Substitutions in a minibinder designed against bacterial glucose-6-phosphate isomerase

A phenylalanine on a helix of the target, a bacterial glucose-6-phosphate isomerase, offered a hydrophobic ring in a site otherwise rich in polar and charged side chains. A 65-residue minibinder was modelled against this site and altered in successive trials, each made from and compared with the incumbent, the best design up to that point. All structures were predicted, and all changes in binding were computed from them rather than measured.

Target sequence: MNLTQPFVTEIDFASGQLSPARHVYQRRLSDMPGYYADADAVERTFANEGDRLIYEVQSVVLPADEGQLPHCTTRILPGRIGAEYHMTKGHFHARREQGEVYFGLSGQGMLLLQTADGKTSVQPIKAGTAAYVPPYWAHRTVNIGAEDFVFFCVWTAEAGHDYATIERDGFRKLIVLRDGQPTIIDNPKFI

Starting binder sequence: MVDIKELMEELKKKYGKTLKELQAINKTAEELGLVDPETGEPREISEEEAKEYVKKLEEELKKLR

Predicted structure:
Amino acid sequence: MNLTQPFVTEIDFASGQLSPARHVYQRRLSDMPGYYADADAVERTFANEGDRLIYEVQSVVLPADEGQLPHCTTRILPGRIGAEYHMTKGHFHARREQGEVYFGLSGQGMLLLQTADGKTSVQPIKAGTAAYVPPYWAHRTVNIGAEDFVFFCVWTAEAGHDYATIERDGFRKLIVLRDGQPTIIDNPKFI
Amino acid sequence: MVDIKELMEELKKKYGKTLKELQAINKTAEELGLVDPETGEPREISEEEAKEYVKKLEEELKKLR
């Protein structure tokens, strides 16, 4: 086992840019099949703009050894697909007993949380908000503001990610623009 | 070894005329484990993996006709 050396990473709070440069990936409209409730709005967005960028992640990748703490920034661009705000895909940790910490850097967002048996929680996040994602809670992050929403995450290397469960089942709540305000509504799929 | 990111860009130019075609390109890579679904960490893939990807993708694209 090679010893991981200590290091620092500088974070631009407005953009989520890491220095030195790290692994970067993006999610576009084409990466999120079936995630937005309004399929016609998805098609209209593509027809008008092409494959719109929804969010970008810059990750500090570490060895998959127990005790390592990978971390990242995520930048979710402002906007909506129909009434539904831009959001991350959402997932459970593959090892359900593992938690995660989110820390808001700029902009305005919401952290949507759900257990397998349907318990839900929604937590506003802004600059300076530390949000705890406990074991057994799936989590999705939503930009409800007019600017980029940028946040920092730290998780355990052994946590893993289970996207399939959320891809199949979805979240019980949606976050939409309604009457000029971000509004939490029941997902029609569950009604 | 093959750079999966470059291969996917080539396939998007060749096949990706509609949203559903772009989605198929992305989803097929994900289903075959050629990209990390959370980090998207780039990796090189074998020629055999690349051939399997293209073959499976062409099958998925036929379903869209």
């Amino acid at each position: 086992m090679n010893l991981t050396q200590p290091f620092v990473t500088e974070i631009d709070f407005a953009s989520g840019q890491l220095s030195p440069a790290r692994h970067v990936y993006q999610r576009r409209l084409s990466d999120m099949p079936g995630y937005y409730a309004d399929a016609d709005a998805v098609e209209r967005t593509f027809a008008n703009e092409g494959d719109r960028l929804i969010y970008e992640v810059q990750s500090v990748v570490l060895p998959a050894d127990e005790g390592q703490l990978p971390h990242c920034t995520t930048r979710i661009l402002p906007g909506r697909i129909g009434a539904e705000y831009h959001m991350t895909k959402g997932h459970f940790h593959a090892r359900r007993e593992q938690g995660e910490v989110y820390f808001g850097l700029s902009g305005q967002g919401m952290l949507l949380l759900q257990t397998a048996d349907g318990k839900t929680s929604v937590q506003p996040i802004k600059a300076g908000t530390a949000a705890y994602v406990p074991p057994y809670w799936a989590h999705r992050t939503v930009n409800i503001g007019a600017e980029d929403f940028v946040f920092f995450c730290v998780w355990t290397a052994e946590a893993g990610h289970d996207y399939a469960t959320i891809e199949r089942d979805g979240f019980r709540k949606l976050i939409v623009l309604r009457d000029g305000q971000p509004t939490i509504i029941d997902n029609p799929k569950f009604i | 070894m093959v750079d999966i990111k470059e291969l996917m860009e080539e396939l998007k130019k060749k096949y990706g005329k509609t949203l559903k075609e772009l989605q198929a390109i992305n989803k097929t890579a994900e289903e075959l484990g050629l990209v990390d679904p959370e980090t998207g960490e780039p990796r090189e893939i074998s020629e055999e993996e690349a051939k399997e990807y293209v073959k499976k993708l062409e099958e998925e694209l036929k379903k869209l006709r």

In the starting model, the binder's second helix placed Leu19 and Leu22 against target Phe46, while binder Asn26 hydrogen-bonded to target Ser30 and Asp31. The following binder loop, from Pro37 to Pro42, made backbone hydrogen bonds to the target's strand residues His23, Tyr25 and Arg27.

In trial 1, L19F+K27E+P37S came out behind in the prediction. Binder Leu19 had rested against target Leu29, Ser30 and Phe46, binder Lys27 had formed a salt bridge with target Glu167, and binder Pro37 had contacted target Arg27 and Tyr163. The variant could not be placed reliably, so crowding by the phenylalanine and repulsion from the reversed charge remained possibilities only.

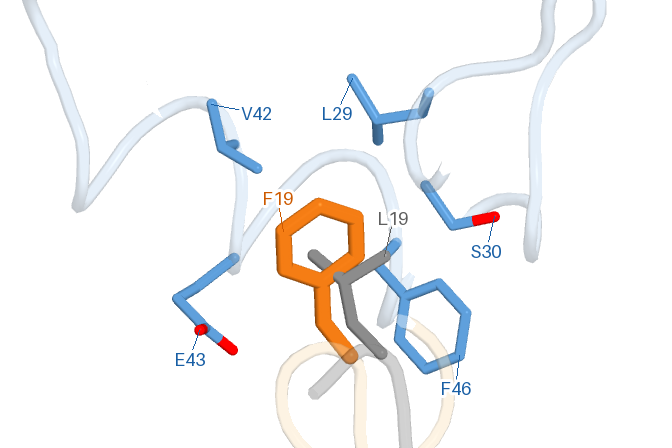
L19F, with the old side chain in gray, the new in orange, and target residues including Leu29, Ser30 and Phe46 in blue. Each close-up shows one of several predicted models, with close polar atoms joined by dashes; the text follows the consensus of the predictions, so the two can differ.

Trial 2, L19F+N26V+E38D, also finished behind in the prediction. Binder Asn26 had bonded to target Ser30 and Asp31, and binder Glu38 had met target Tyr25 and His161. No dependable pose emerged, but a valine side chain cannot form hydrogen bonds, which plausibly contributed.

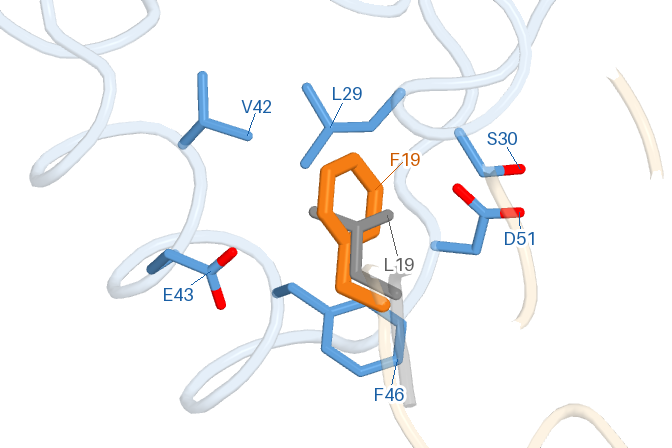
L19F beside target Leu29, Ser30, Phe46 and Asp51.

The prediction put L19F+Q23N+E41Y behind in trial 3. Binder Gln23 had lain against target Ser30 and Pro33, and the backbone of binder Glu41 had bonded to target His23; the new contacts were uncertain. L19F was common to every loss so far, suggesting that a ring fitted poorly there, although it was never tested alone.

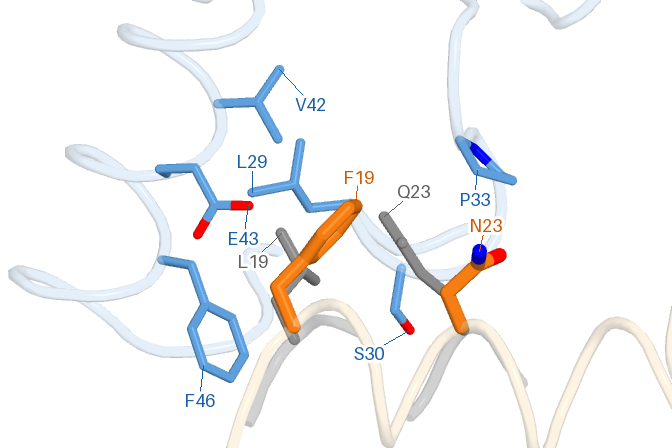
L19F and Q23N with target Leu29, Ser30, Pro33 and Phe46.

In trial 4, E38F+T39H+G40Y came out about level in the prediction and was not kept. Binder Phe38 lost a backbone hydrogen bond but settled among target Tyr25, Trp155, His161 and Tyr163, and binder Glu30 gained a salt bridge with target Arg27. Binder His39 gave up the threonine's contact with target Tyr25, while binder Tyr40 only grazed target Val61. The gains and losses may have cancelled.

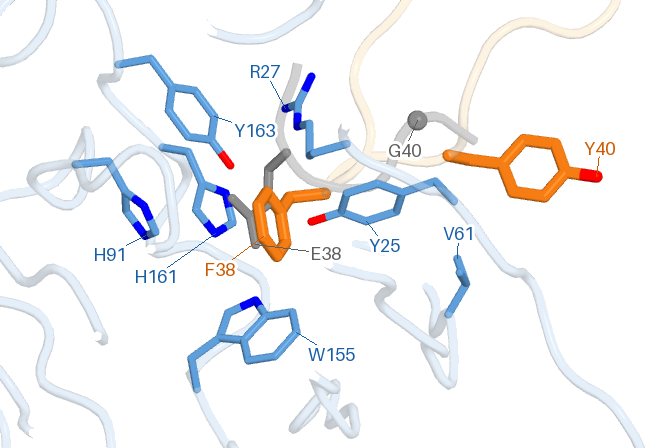
E38F and G40Y with target Tyr25, Val61, Trp155, His161 and Tyr163.

Q23L+N26K+P42S, in trial 5, fell behind in the prediction. It replaced the binder amides facing target Ser30, along with the binder proline that had touched target His23. Without a trustworthy structure, disruption of the hydrogen bonds around Ser30 was only a plausible explanation.

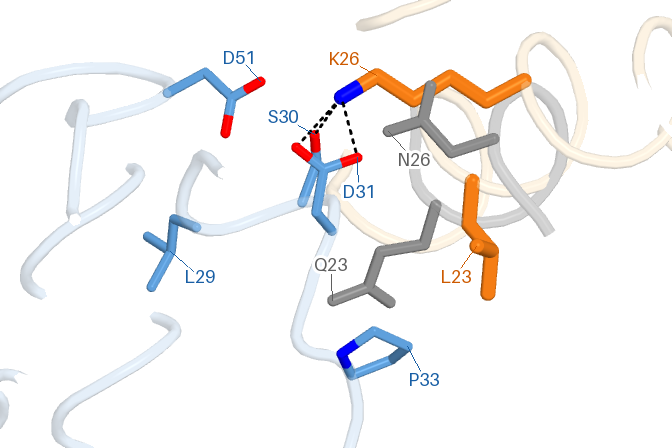
N26K and Q23L near target Ser30, Asp31, Pro33 and Asp51.

Trial 6 introduced Q23R+E30Y+E38F and came out behind in the prediction. Binder Glu30 had paired with target Lys89 while lying near the like-charged target Glu167, so tyrosine would have removed both an attraction and a repulsion. The binding mode was unresolved, and the loss could not be assigned to one substitution.

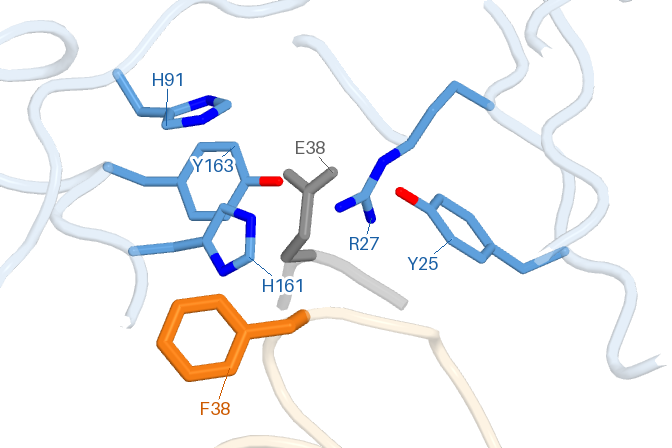
E38F with target Tyr25, Arg27, His161 and Tyr163.

In trial 7, T18W+E30N+T39V trailed the incumbent in the prediction. Binder Thr18 had only brushed target Phe46, and binder Thr39 had leaned on target Tyr25. Asparagine could not retain the salt bridge to target Lys89, but the model was too uncertain to separate that from the effect of a bulky tryptophan.

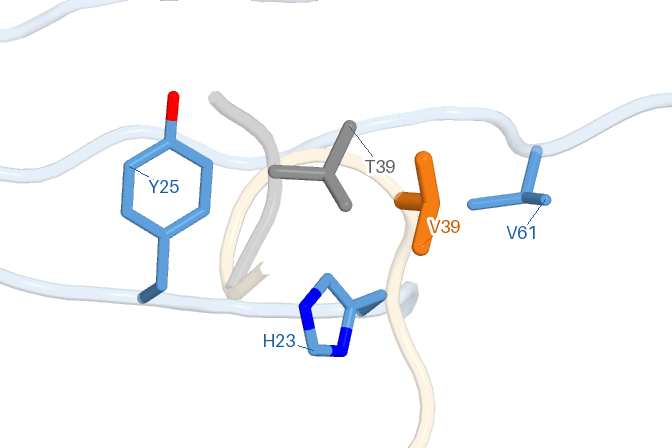
T39V, with the variant overlaid on the earlier design's pose, beside target His23, Tyr25 and Val61.

Trial 8, K17R+L19K+T39I, came out far behind in the prediction. It yielded no reliable placement. Binder Lys17 had been peripheral to target Phe46, whereas binder Leu19 had sat directly against that ring and target Leu29. Putting a charge into this hydrophobic contact seemed the likeliest cause.

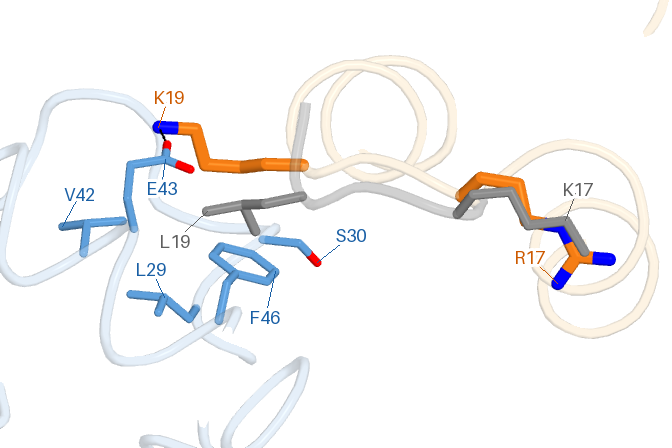
L19K and K17R with target Leu29, Val42 and Phe46.

With I4Y+P37S+G40S, trial 9 ended behind in the prediction. Binder Ser37 lost the proline's backbone bond to target Arg27 and most of its contact with target Tyr163, although binder Ser40 now bonded to Arg27. Binder Glu30 parted from target Lys89, and binder position 4 stayed out of contact. Proline restricts a backbone and glycine permits unusual turns, so replacing both may have disturbed the loop.

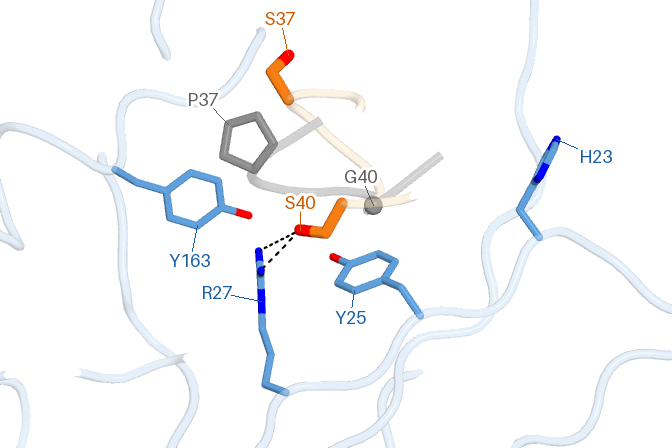
P37S and G40S with target His23, Tyr25, Arg27 and Tyr163.

In trial 10, Q23E+P37I+E38D came out ahead in the prediction and became the incumbent. Binder Asp38 hydrogen-bonded to the backbone and side chain of target His161, where the longer glutamate had merely made contact. Binder Glu23 stayed against target Ser30 and Pro33, binder Ile37 skimmed target His161 and Tyr163, and binder Thr39 reached target Val61. The new bonds may have helped, but E38D had also appeared in trial 2 and did not guarantee a gain.

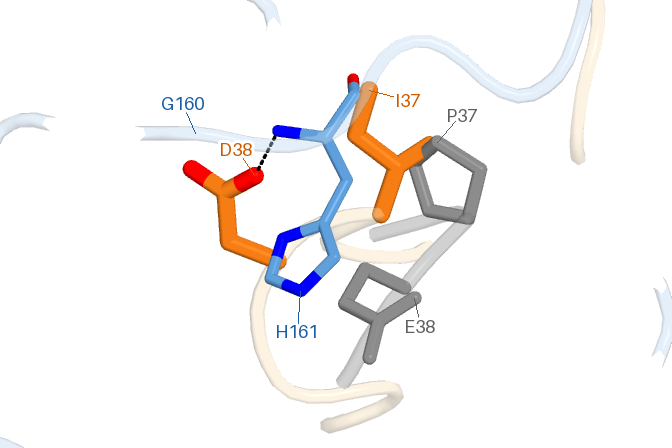
E38D and P37I, with the old binder overlaid on the new pose, beside target Gly160 and His161.

Trial 11, K12E+N26K+G40Q, landed behind the new incumbent in the prediction. Binder Lys26 formed salt bridges with target Asp31 and Asp51 but lost the asparagine's bond to the backbone of target Ser30. Binder Gln40 engaged target Tyr25 and Gln26, and binder Glu12 remained outside the interface. Other loop contacts appeared, while those to target Val61 and Lys89 vanished. The contacts did not clearly explain the loss, though charge pairs may have been a poor exchange for the backbone bond.

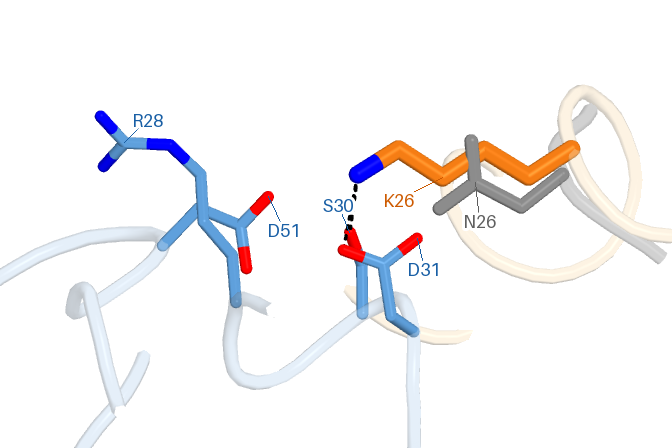
N26K with target Arg28, Ser30, Asp31 and Asp51.

The prediction placed T18V+L19T+E23T far behind in trial 12. No credible complex was obtained. Threonine is shorter than both helix residues it replaced and less favorable in a helix, so it may have weakened the binder's packing against target Phe46 and Pro33.

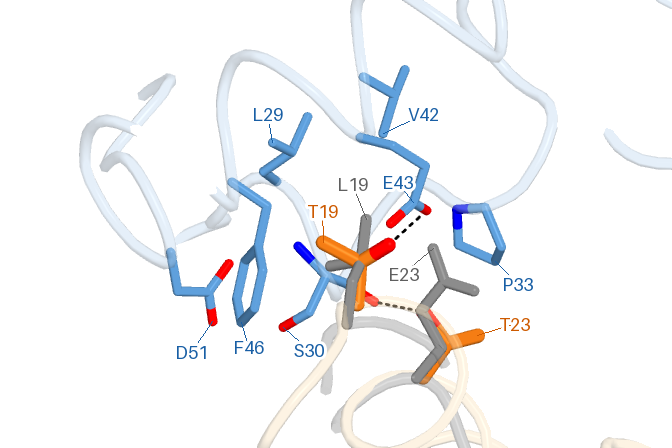
L19T and E23T near target Leu29, Ser30, Pro33 and Phe46.

L22Y+E23R+N26V likewise came out far behind in the prediction in trial 13. All the replaced binder residues had touched target Ser30, and Leu22 had also met target Phe46 and Asp51. The new arrangement was undetermined, but packing and hydrogen bonding along this helix face were probably disturbed together.

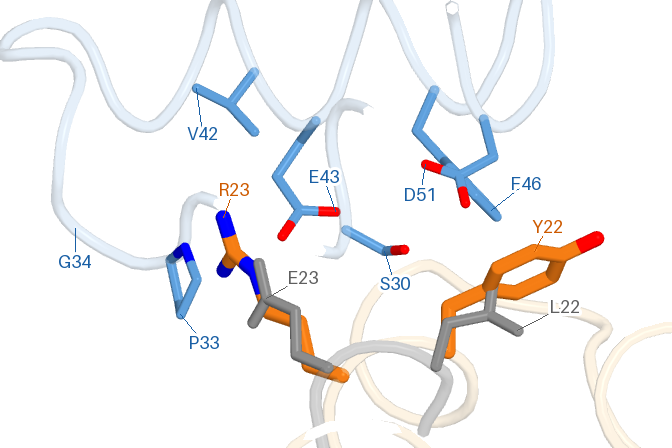
L22Y and E23R with target Ser30, Pro33, Phe46 and Asp51.

Trial 14, I4L+D36N+G40M, moved ahead in the prediction and was carried forward. Binder Gly40 had by then only grazed target Tyr25, whereas Met40 lay against target Tyr25 and Arg27. Binder Glu30 switched its salt bridge from target Lys89 to Arg27 and left the vicinity of target Glu167. Binder Leu4 and Asn36 made no stable contact. Added packing and relieved repulsion were both plausible contributors.

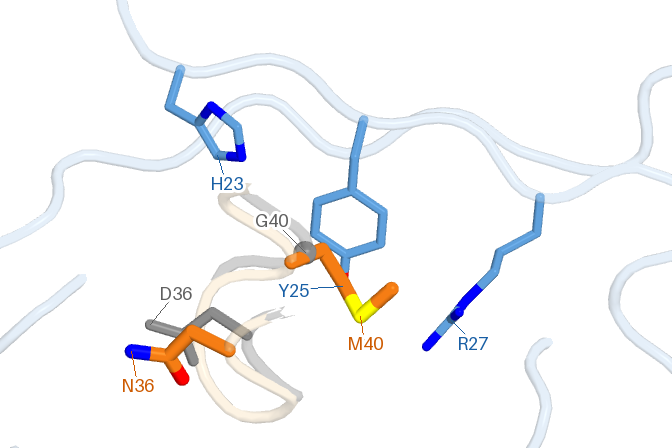
G40M and D36N with target His23, Tyr25 and Arg27.

In trial 15, V2I+P42M+E44N came out ahead in the prediction and replaced the incumbent. None of these binder loop positions touched the target consistently, before or after, so the contacts did not explain the gain.

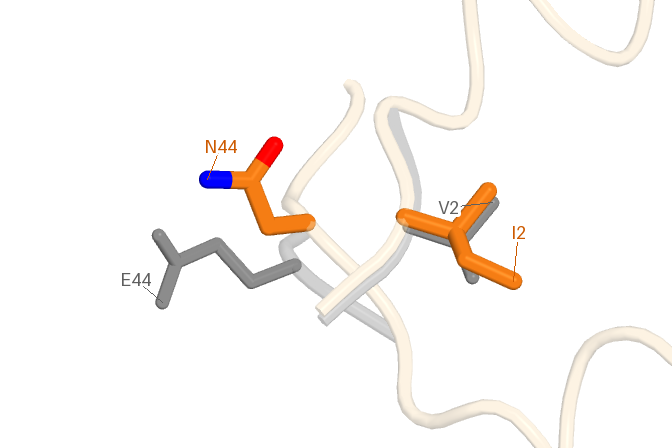
V2I and E44N, with no target residue near enough to be drawn.

E23A+N26I+E41D left trial 16 far behind in the prediction. Binder Glu41 had been resting on target His23 and Val61, and the variant could not be positioned with confidence. The shorter binder side chains at 23 and 41 may have lost packing, and isoleucine could not reproduce the asparagine's bonds to target Ser30 and Asp31.

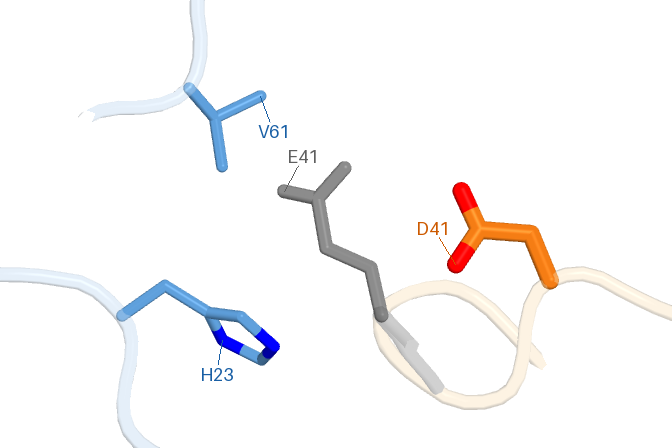
E41D, with the variant overlaid on the earlier design's pose, beside target His23 and Val61.

Trial 17, K17V+L19I+M40F, came out behind in the prediction. Binder Val17 and Ile19 kept their predecessors' partners, and binder Ile37 gained contact with target Tyr163. Binder Phe40 still covered target Tyr25 and Arg27 but lacked a backbone bond to target His23 that Met40 made in the incumbent. That loss, or the different branching of isoleucine, may have been responsible.

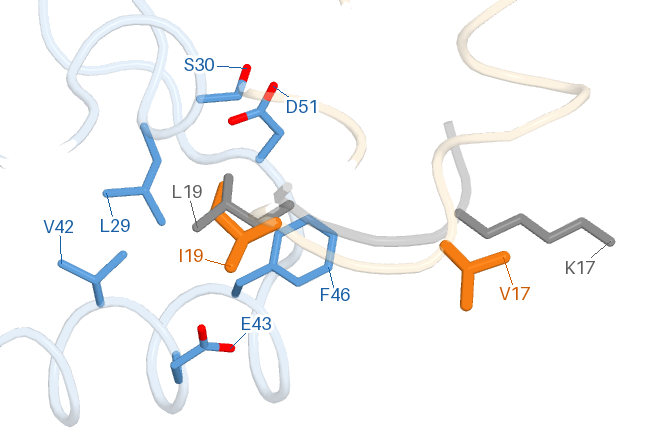
L19I and K17V with target Leu29, Ser30 and Phe46.

The best design overall was that of trial 15, which combined Q23E+P37I+E38D, I4L+D36N+G40M and V2I+P42M+E44N. It came out far ahead of the start in the prediction, with a confidently modelled interface.

Final binder sequence: MIDLKELMEELKKKYGKTLKELEAINKTAEELGLVNIDTMEMRNISEEEAKEYVKKLEEELKKLR

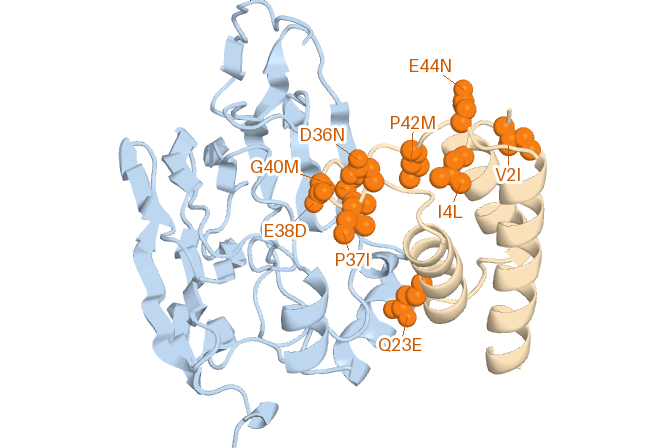
The whole final complex, with the target in pale blue, the binder in pale orange and side chains that differ from the start as orange spheres.

Against this target, the predictions favored a binder helix with leucines at 19 and 22 against target Phe46, glutamate at 23 over target Ser30 and Pro33, and asparagine at 26 bonding to target Ser30 and Asp31. An acidic binder residue at 30 paired with target Arg27. In the binder loop, they favored aspartate at 38 for target His161 and a flexible hydrophobic methionine at 40 across target Tyr25 and Arg27, with binder Thr39 and Glu41 beside target His23 and Val61.

Because substitutions always came in groups, these preferences remained inferences. Still, every variant that replaced binder Leu19 or Asn26 came out behind. The predictions therefore favored keeping both, and avoiding aromatic, beta-branched and especially polar or charged side chains at 19, and hydrophobic residues or lysine at 26.